# Minibinder mutations against Prefoldin subunit 2

The target is metazoan Prefoldin subunit 2.

Target sequence: MSTAASGSKKSKEKEQQEIVATFQKLREEQKAIAGKSAELQVEQKSHELVIETLKEVEKERKCFRMIGGVLVERTVGEVLPALEQNRDQITKLVENLQSQIIAKGKEINDFREKHNIRFQGETEGEQKSSNGAESSNKSKSSGVLVEKSA

Starting binder: QSYAERFPDPKYMSKSDAEKMAKFLLRMIKQIEKEGDDEESKRKVEELWFLLSITLYYVLNKQ

All structures and binding effects here are computed by a model rather than measured.

## The centre of the interface and its flanks

Does p.Glu46Asp with p.Leu56Gln improve predicted binding over the parent, the best binder so far?

Result: No, it makes predicted binding far worse. In the parent's helix 2, Glu46 forms a salt bridge with target Arg61, and Leu56 rests against target Val50, Thr53 and Leu54. The variant cannot be placed reliably. A polar amide probably suits that largely nonpolar patch poorly, but the two mutations are not separated here.

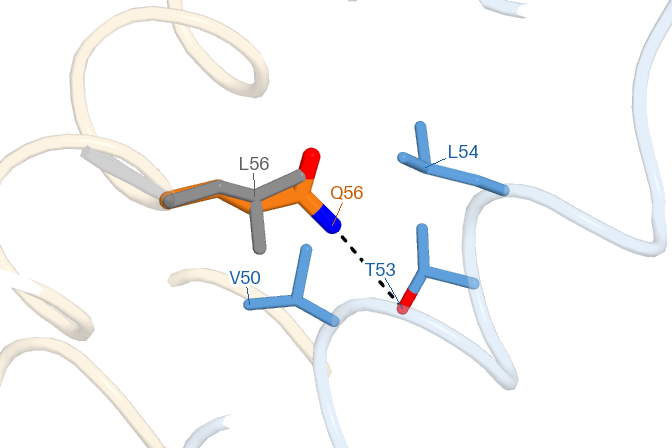
Binder p.Leu56Gln beside target Val50, Thr53 and Leu54, with the old side chain gray, the new one orange and target residues blue. In every panel, a dashed line is a polar contact in that particular model; only those that persist from model to model count as bonds in the text.

Is p.Lys23Glu expected to improve or worsen binding?

Result: It worsens predicted binding. This helix 1 position touches target Leu49 with either side chain. Elsewhere, binder Leu60 reaches target Leu83, but the Lys15 hydrogen bond to target Ser46, the Lys30 packing against target Glu56 and the Glu33 salt bridge to target Arg61 disappear. Reversing the charge may unsettle how helix 1 lies.

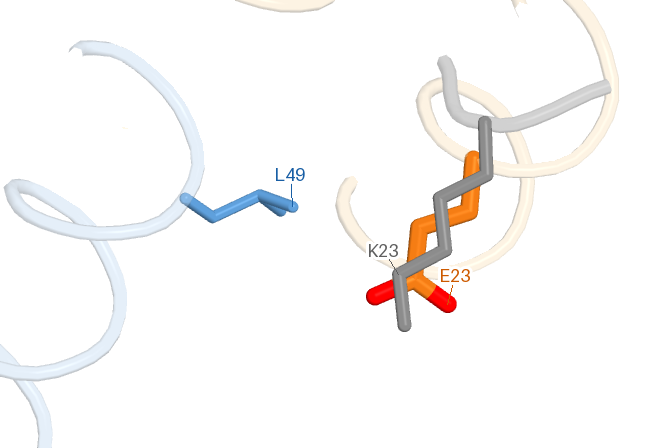
Binder p.Lys23Glu beside target Leu49.

Which is predicted to bind more strongly, the parent or p.Glu33Tyr with p.Leu56Ile?

Result: The parent comes out stronger. Its Glu33, in helix 1, pairs with target Arg61 while lying near the like-charged target Glu58. Tyrosine removes that charge, and isoleucine at binder position 56 branches closer to the backbone than leucine. With no dependable model of this complex, neither mutation can be singled out.

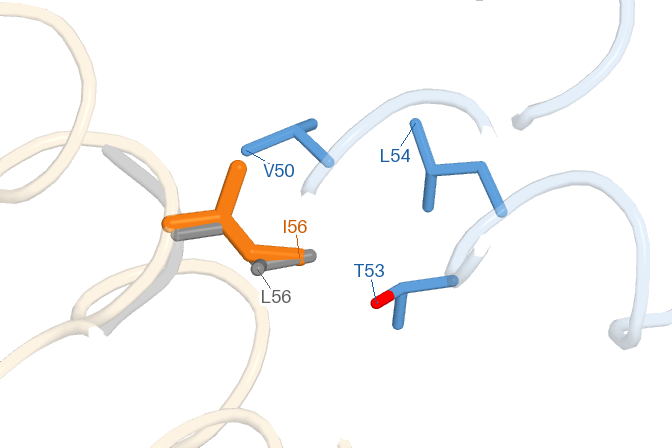
Binder p.Leu56Ile beside target Val50, Thr53 and Leu54.

## Around the target's Arg61 loop

Does p.Met21Phe with p.Trp49Gln improve predicted binding?

Result: No, it is roughly neutral in the model. Binder Trp49, in helix 2, touches target Leu54, Val57, Arg61, Lys62 and Val76 and hydrogen-bonds to the Lys62 backbone. Glutamine keeps only the Arg61 contact, and binder Leu26 leaves target Thr53. Position 21, in helix 1, has no lasting target contact either way. The contacts do not explain why these losses cost so little.

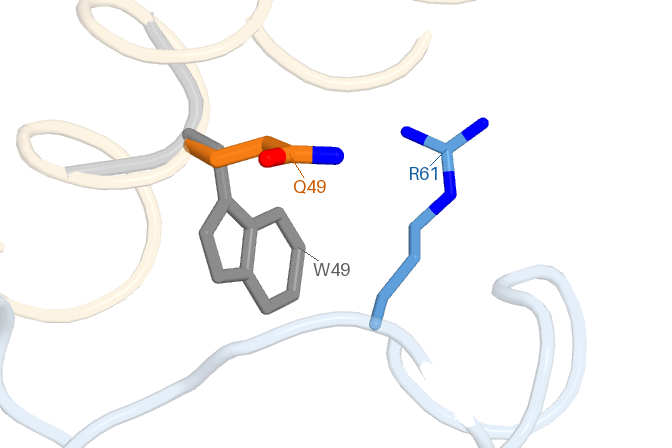
Binder p.Trp49Gln beside target Arg61, with the old binder laid onto the new pose.

Does the model favor or disfavor p.Val45Glu with p.Leu56Ile?

Result: It predicts worse binding. Binder Val45, in helix 2, only grazes target Arg61. A glutamate might pair with that arginine, but the modelled complex is too uncertain to tell. Both variants with binder Ile56 fall behind, which casts suspicion on it without isolating it.

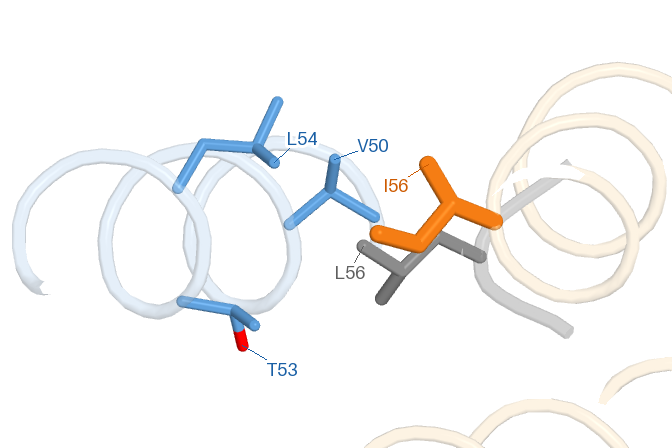
Binder p.Leu56Ile beside target Val50, Thr53 and Leu54.

How does p.Trp49Gln with p.Leu51Tyr rank against the parent?

Result: The parent is predicted to bind more strongly. Binder Gln49 touches and hydrogen-bonds to target Arg61 but gives up tryptophan's other contacts. Position 51, in helix 2, stays clear of the target. The new hydrogen bond may not repay the lost ring, though tyrosine could also act indirectly.

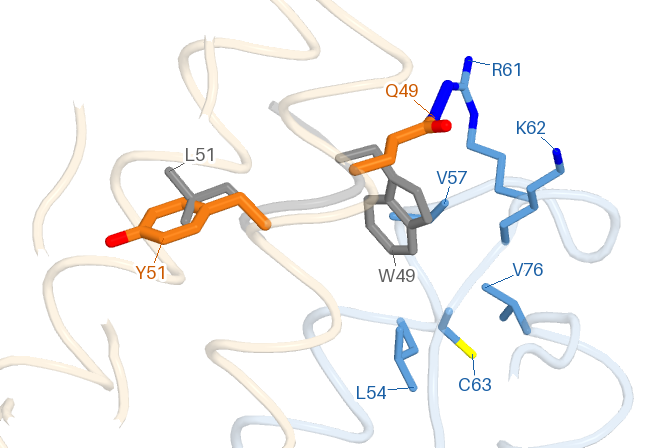
Binder p.Trp49Gln and p.Leu51Tyr, with target Leu54, Val57, Arg61, Lys62, Cys63 and Val76.

Does p.Lys44Gln with p.Trp49Gln improve predicted binding?

Result: No, predicted binding is worse. Binder Gln49 again touches and hydrogen-bonds to target Arg61 alone. Position 44, in helix 2, makes no regular target contact, while binder Leu60 gains target Leu83. Across its pairings, Gln49 is neutral at best, so the accompanying mutation may decide whether it is tolerated.

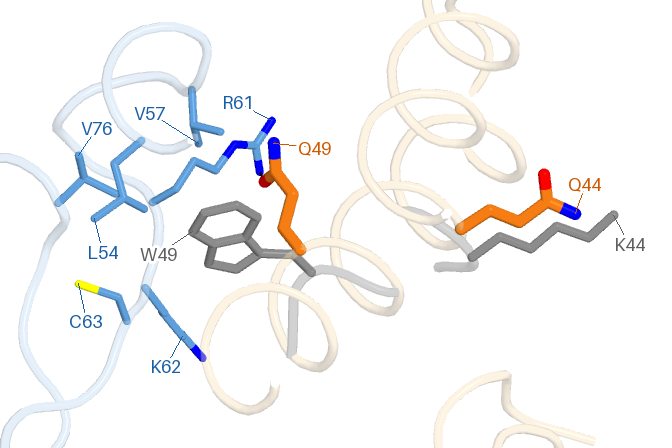
Binder p.Trp49Gln and p.Lys44Gln, with target Leu54, Val57, Arg61, Lys62, Cys63 and Val76.

## Along the target's helix

Is p.Leu26His with p.Leu60Met expected to improve or worsen binding?

Result: It worsens predicted binding. Binder Leu26, in helix 1, lies against target Thr53 and Glu56, while Leu60, in helix 2, covers target Ser46, His47 and Val50. Histidine is more polar and methionine more flexible, so either could loosen the fit. The variant's position on the target is unresolved.

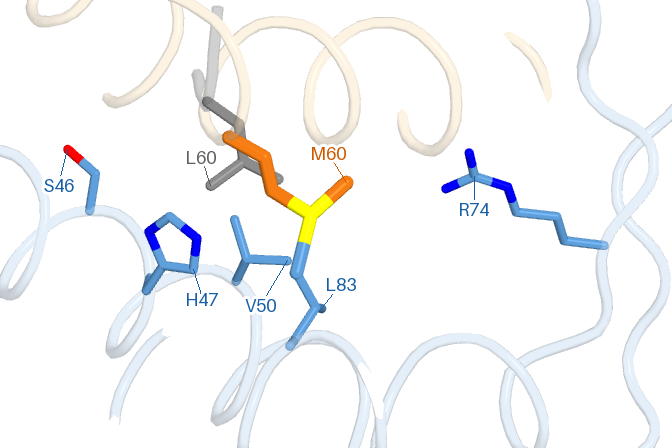
Binder p.Leu60Met beside target Ser46, His47, Val50, Arg74 and Leu83.

Which is predicted to bind more strongly, the parent or p.Glu46Asp with p.Val59Ile?

Result: The variant appears stronger and becomes the parent. Binder Asp46 keeps the salt bridge to target Arg61. In helix 2, Val59 touches target Ser46 and Val50, whereas Ile59 retains just Ser46, so the contacts do not account for the gain. Asp46 is evidently tolerable here, which points to Gln56 as the likelier problem in the first variant.

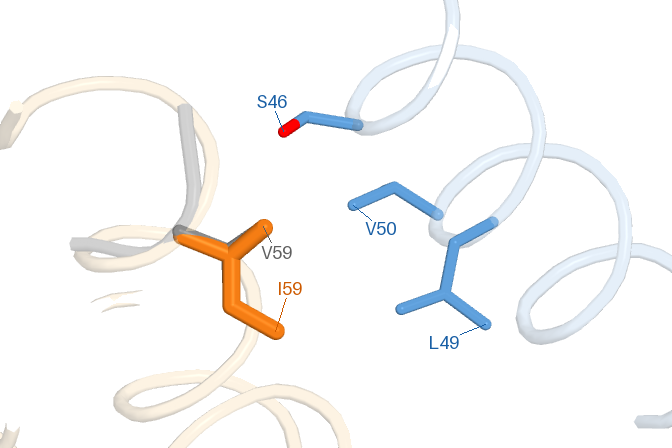
Binder p.Val59Ile beside target Ser46, Leu49 and Val50.

Does p.Leu56Phe improve predicted binding?

Result: No, it makes predicted binding far worse. The ring meets the same target residues as leucine: Val50, Thr53 and Leu54. However, binder Trp49 loses target Val76 and its hydrogen bond to the target's Lys62 backbone, and binder Lys30 stops leaning on target Glu56. The bulkier residue probably pushes neighbouring parts of the interface apart.

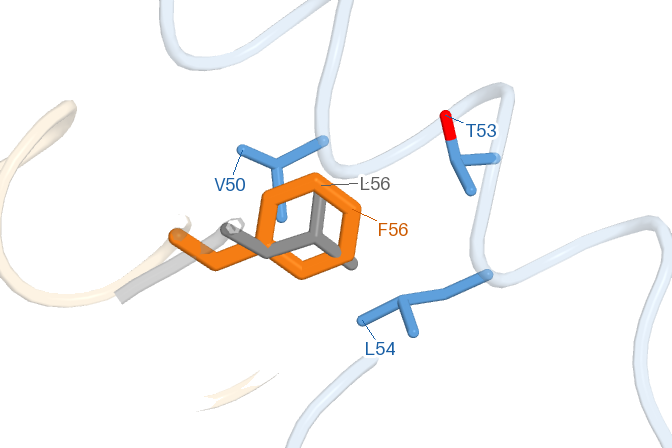
Binder p.Leu56Phe beside target Val50, Thr53 and Leu54.

Does the model favor or disfavor p.Leu60Val?

Result: Neither; predicted binding looks unchanged, and the parent stays. Valine keeps target His47 and Val50 but not Ser46 or Leu83. Binder Phe50 gains target Leu71, and binder Ser53 hydrogen-bonds to the target's Phe64 backbone. Meanwhile binder Lys15, Trp49 and Leu52 lose their links to target Ser46, Val76 and Thr53, respectively. The gains and losses seem to cancel.

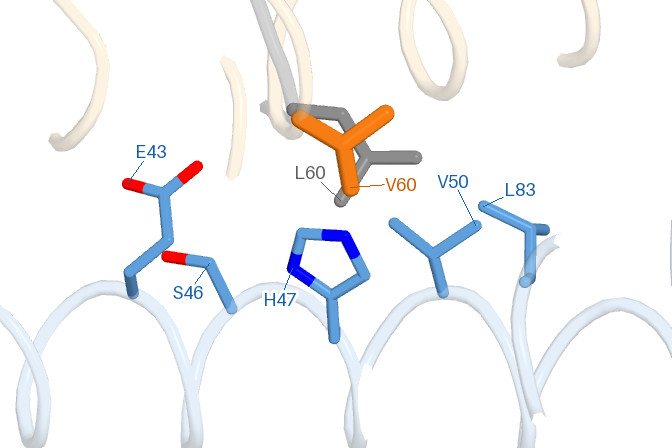
Binder p.Leu60Val beside target Glu43, Ser46, His47, Val50 and Leu83.

How does p.Glu19Ser rank against the parent?

Result: The parent is predicted to bind more strongly. Its Glu19, in helix 1, hydrogen-bonds to target Ser46 and lies along target Leu49. Serine, probably too short for either role, merely brushes Leu49. Binder Trp49 also loses target Val76, and binder Leu52 loses target Thr53.

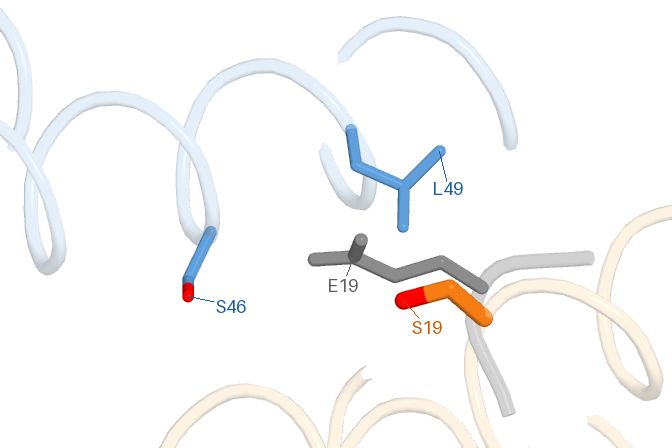
Binder p.Glu19Ser beside target Ser46 and Leu49.

## Across the target's helix, loop and strand

Does p.Ala18Leu with p.Trp49Tyr improve predicted binding?

Result: Yes, predicted binding improves, and both mutations carry forward. Binder Tyr49 keeps target Val57 and Arg61 but lacks tryptophan's contacts with Leu54, Val76 and the Lys62 backbone. Binder Glu19 loses its hydrogen bond to target Ser46, and Lys23 eases off target Leu49. Position 18, in helix 1, stays off the target. The contacts leave the gain unexplained: the smaller ring may fit more easily, or leucine may stabilize the binder.

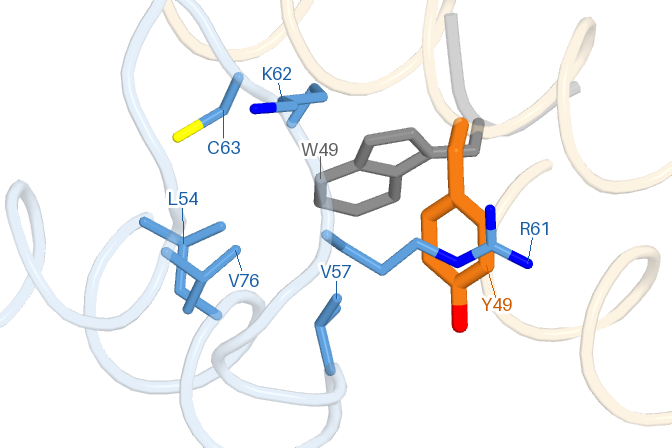
Binder p.Trp49Tyr beside target Leu54, Val57, Arg61, Lys62, Cys63 and Val76.

In this new parent, is p.Leu56Phe expected to improve or worsen binding?

Result: It worsens predicted binding. Phenylalanine again meets target Val50, Thr53 and Leu54. Binder Lys30 trades its hydrogen bond to the target's Glu56 backbone for a salt bridge with that residue. Binder Ile54 gains target Leu71, while binder Leu52 leaves target Thr53. A loss in both parents suggests that the site is sized for leucine.

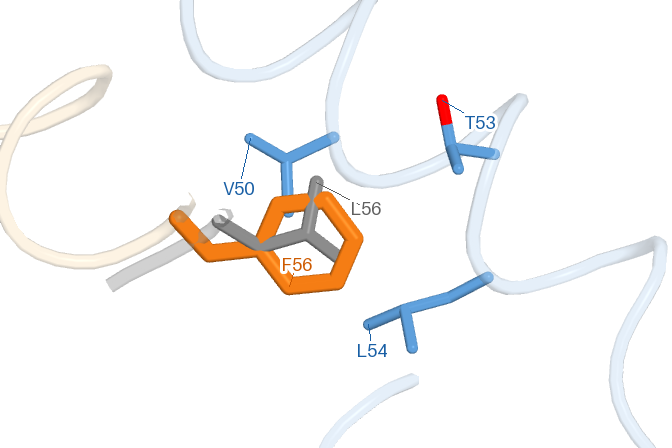
Binder p.Leu56Phe beside target Val50, Thr53 and Leu54.

Which is predicted to bind more strongly, the parent or p.Leu26Glu with p.Asp46Pro?

Result: The parent, by a wide predicted margin. The model finds no trustworthy arrangement for the variant. Binder Glu26 would put a negative charge where leucine touches target Glu56. Proline removes the acid that pairs with target Arg61 and may distort helix 2. Either could be responsible.

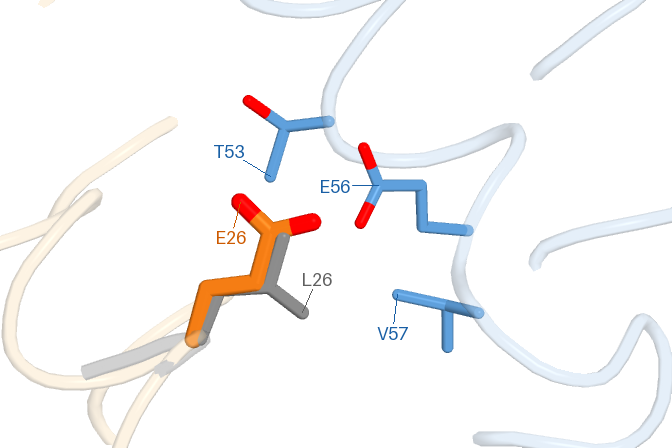
Binder p.Leu26Glu beside target Thr53, Glu56 and Val57, with the variant laid onto the earlier design's pose.

Does p.Glu19Ile with p.Lys23Arg improve predicted binding?

Result: No, predicted binding is far worse. Binder Ile19 only skims target Leu49, which glutamate contacts fully, and Arg23 is as marginal there as lysine. Binder Lys15 loses its hydrogen bond to target Ser46, and Leu26 leaves target Glu56. Binder Lys30 swaps its hydrogen bond to that glutamate's backbone for a salt bridge, and Tyr57 gains target Phe64. As with serine, position 19 may miss glutamate's reach, though Arg23 could contribute.

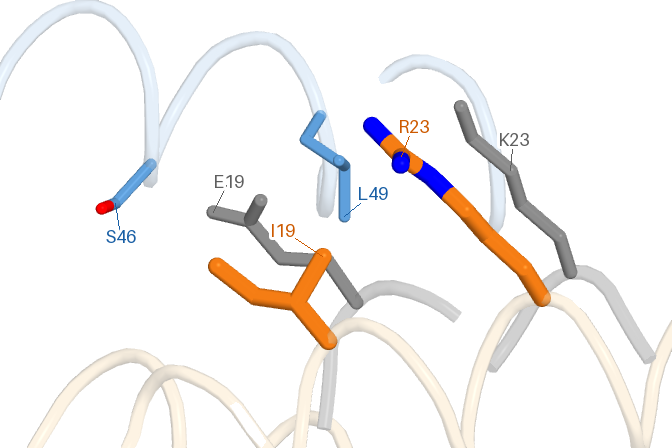
Binder p.Glu19Ile and p.Lys23Arg beside target Ser46 and Leu49.

Does the model favor or disfavor p.Leu26His with p.Lys30Tyr?

Result: It predicts far worse binding. Binder His26 still touches target Glu56, but Tyr30, also in helix 1, loses lysine's hydrogen bond to the Glu56 backbone and finds no stable partner. Losing a positive charge beside this acidic residue is a plausible cause. However, His26 appears in an earlier weaker variant too.

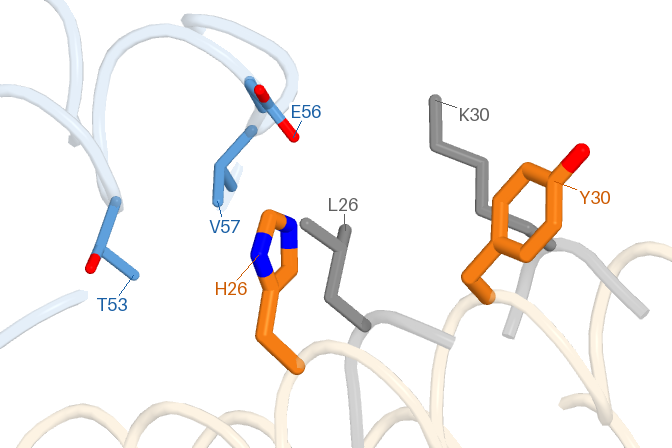
Binder p.Leu26His and p.Lys30Tyr beside target Thr53, Glu56 and Val57.

How does p.Ser53Phe rank against the parent?

Result: The variant is predicted to bind more strongly and is kept. Binder Ser53, in helix 2, touches target Cys63 and Phe64 and hydrogen-bonds to the Phe64 backbone. Phenylalanine gives up that bond, keeps both neighbours and adds target Leu54, Arg61 and Val76. The ring likely fills a mostly nonpolar hollow, including surface that binder Trp49 once covered.

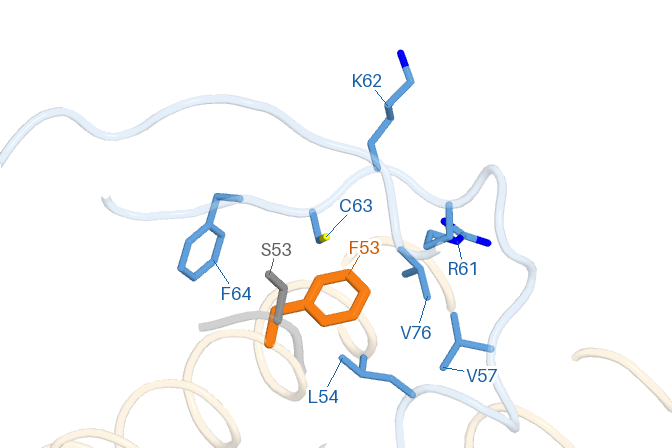
Binder p.Ser53Phe beside target Leu54, Val57, Arg61, Lys62, Cys63, Phe64 and Val76.

## What the target wants from a binder

The best design carries p.Ala18Leu, p.Glu46Asp, p.Trp49Tyr, p.Ser53Phe and p.Val59Ile. Its interface is modelled with confidence, and its predicted binding is far better than the starting binder's.

Final binder: QSYAERFPDPKYMSKSDLEKMAKFLLRMIKQIEKEGDDEESKRKVDELYFLLFITLYYILNKQ

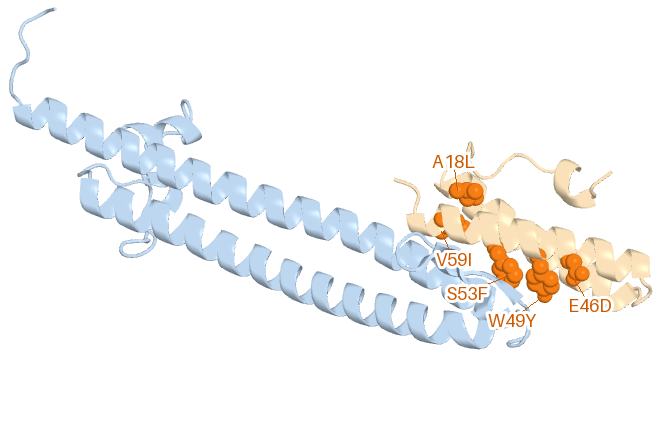
The whole final complex, with the target pale blue, the binder pale orange and side chains that differ from the start as orange spheres.

The predictions favor a largely nonpolar face on binder helix 2, with each side chain sized to its site. Leu56 suits target Val50, Thr53 and Leu54, while Phe53 suits the roomier space by target Cys63, Phe64 and Val76. Binder Ile59 and Leu60 cover target Ser46 and Val50, with valine tolerated at position 60. Near target Arg61, the favored designs keep an acid at binder position 46 and an aromatic residue at 49. Leu18, Asp46, Tyr49 and Ile59 arrive in paired mutations, so their individual value is unknown.

On binder helix 1, the predictions favor keeping Glu19 and Lys23 near target Leu49, and Leu26 and Lys30 beside target Glu56.

The clearest things to avoid in the binder, each predicted to weaken binding on its own, are phenylalanine at 56, serine at 19 and glutamate at 23. Glutamine or isoleucine at 56, polar residues at 26, tyrosine at 30 and proline at 46 are also suspect, though they are seen only alongside other mutations.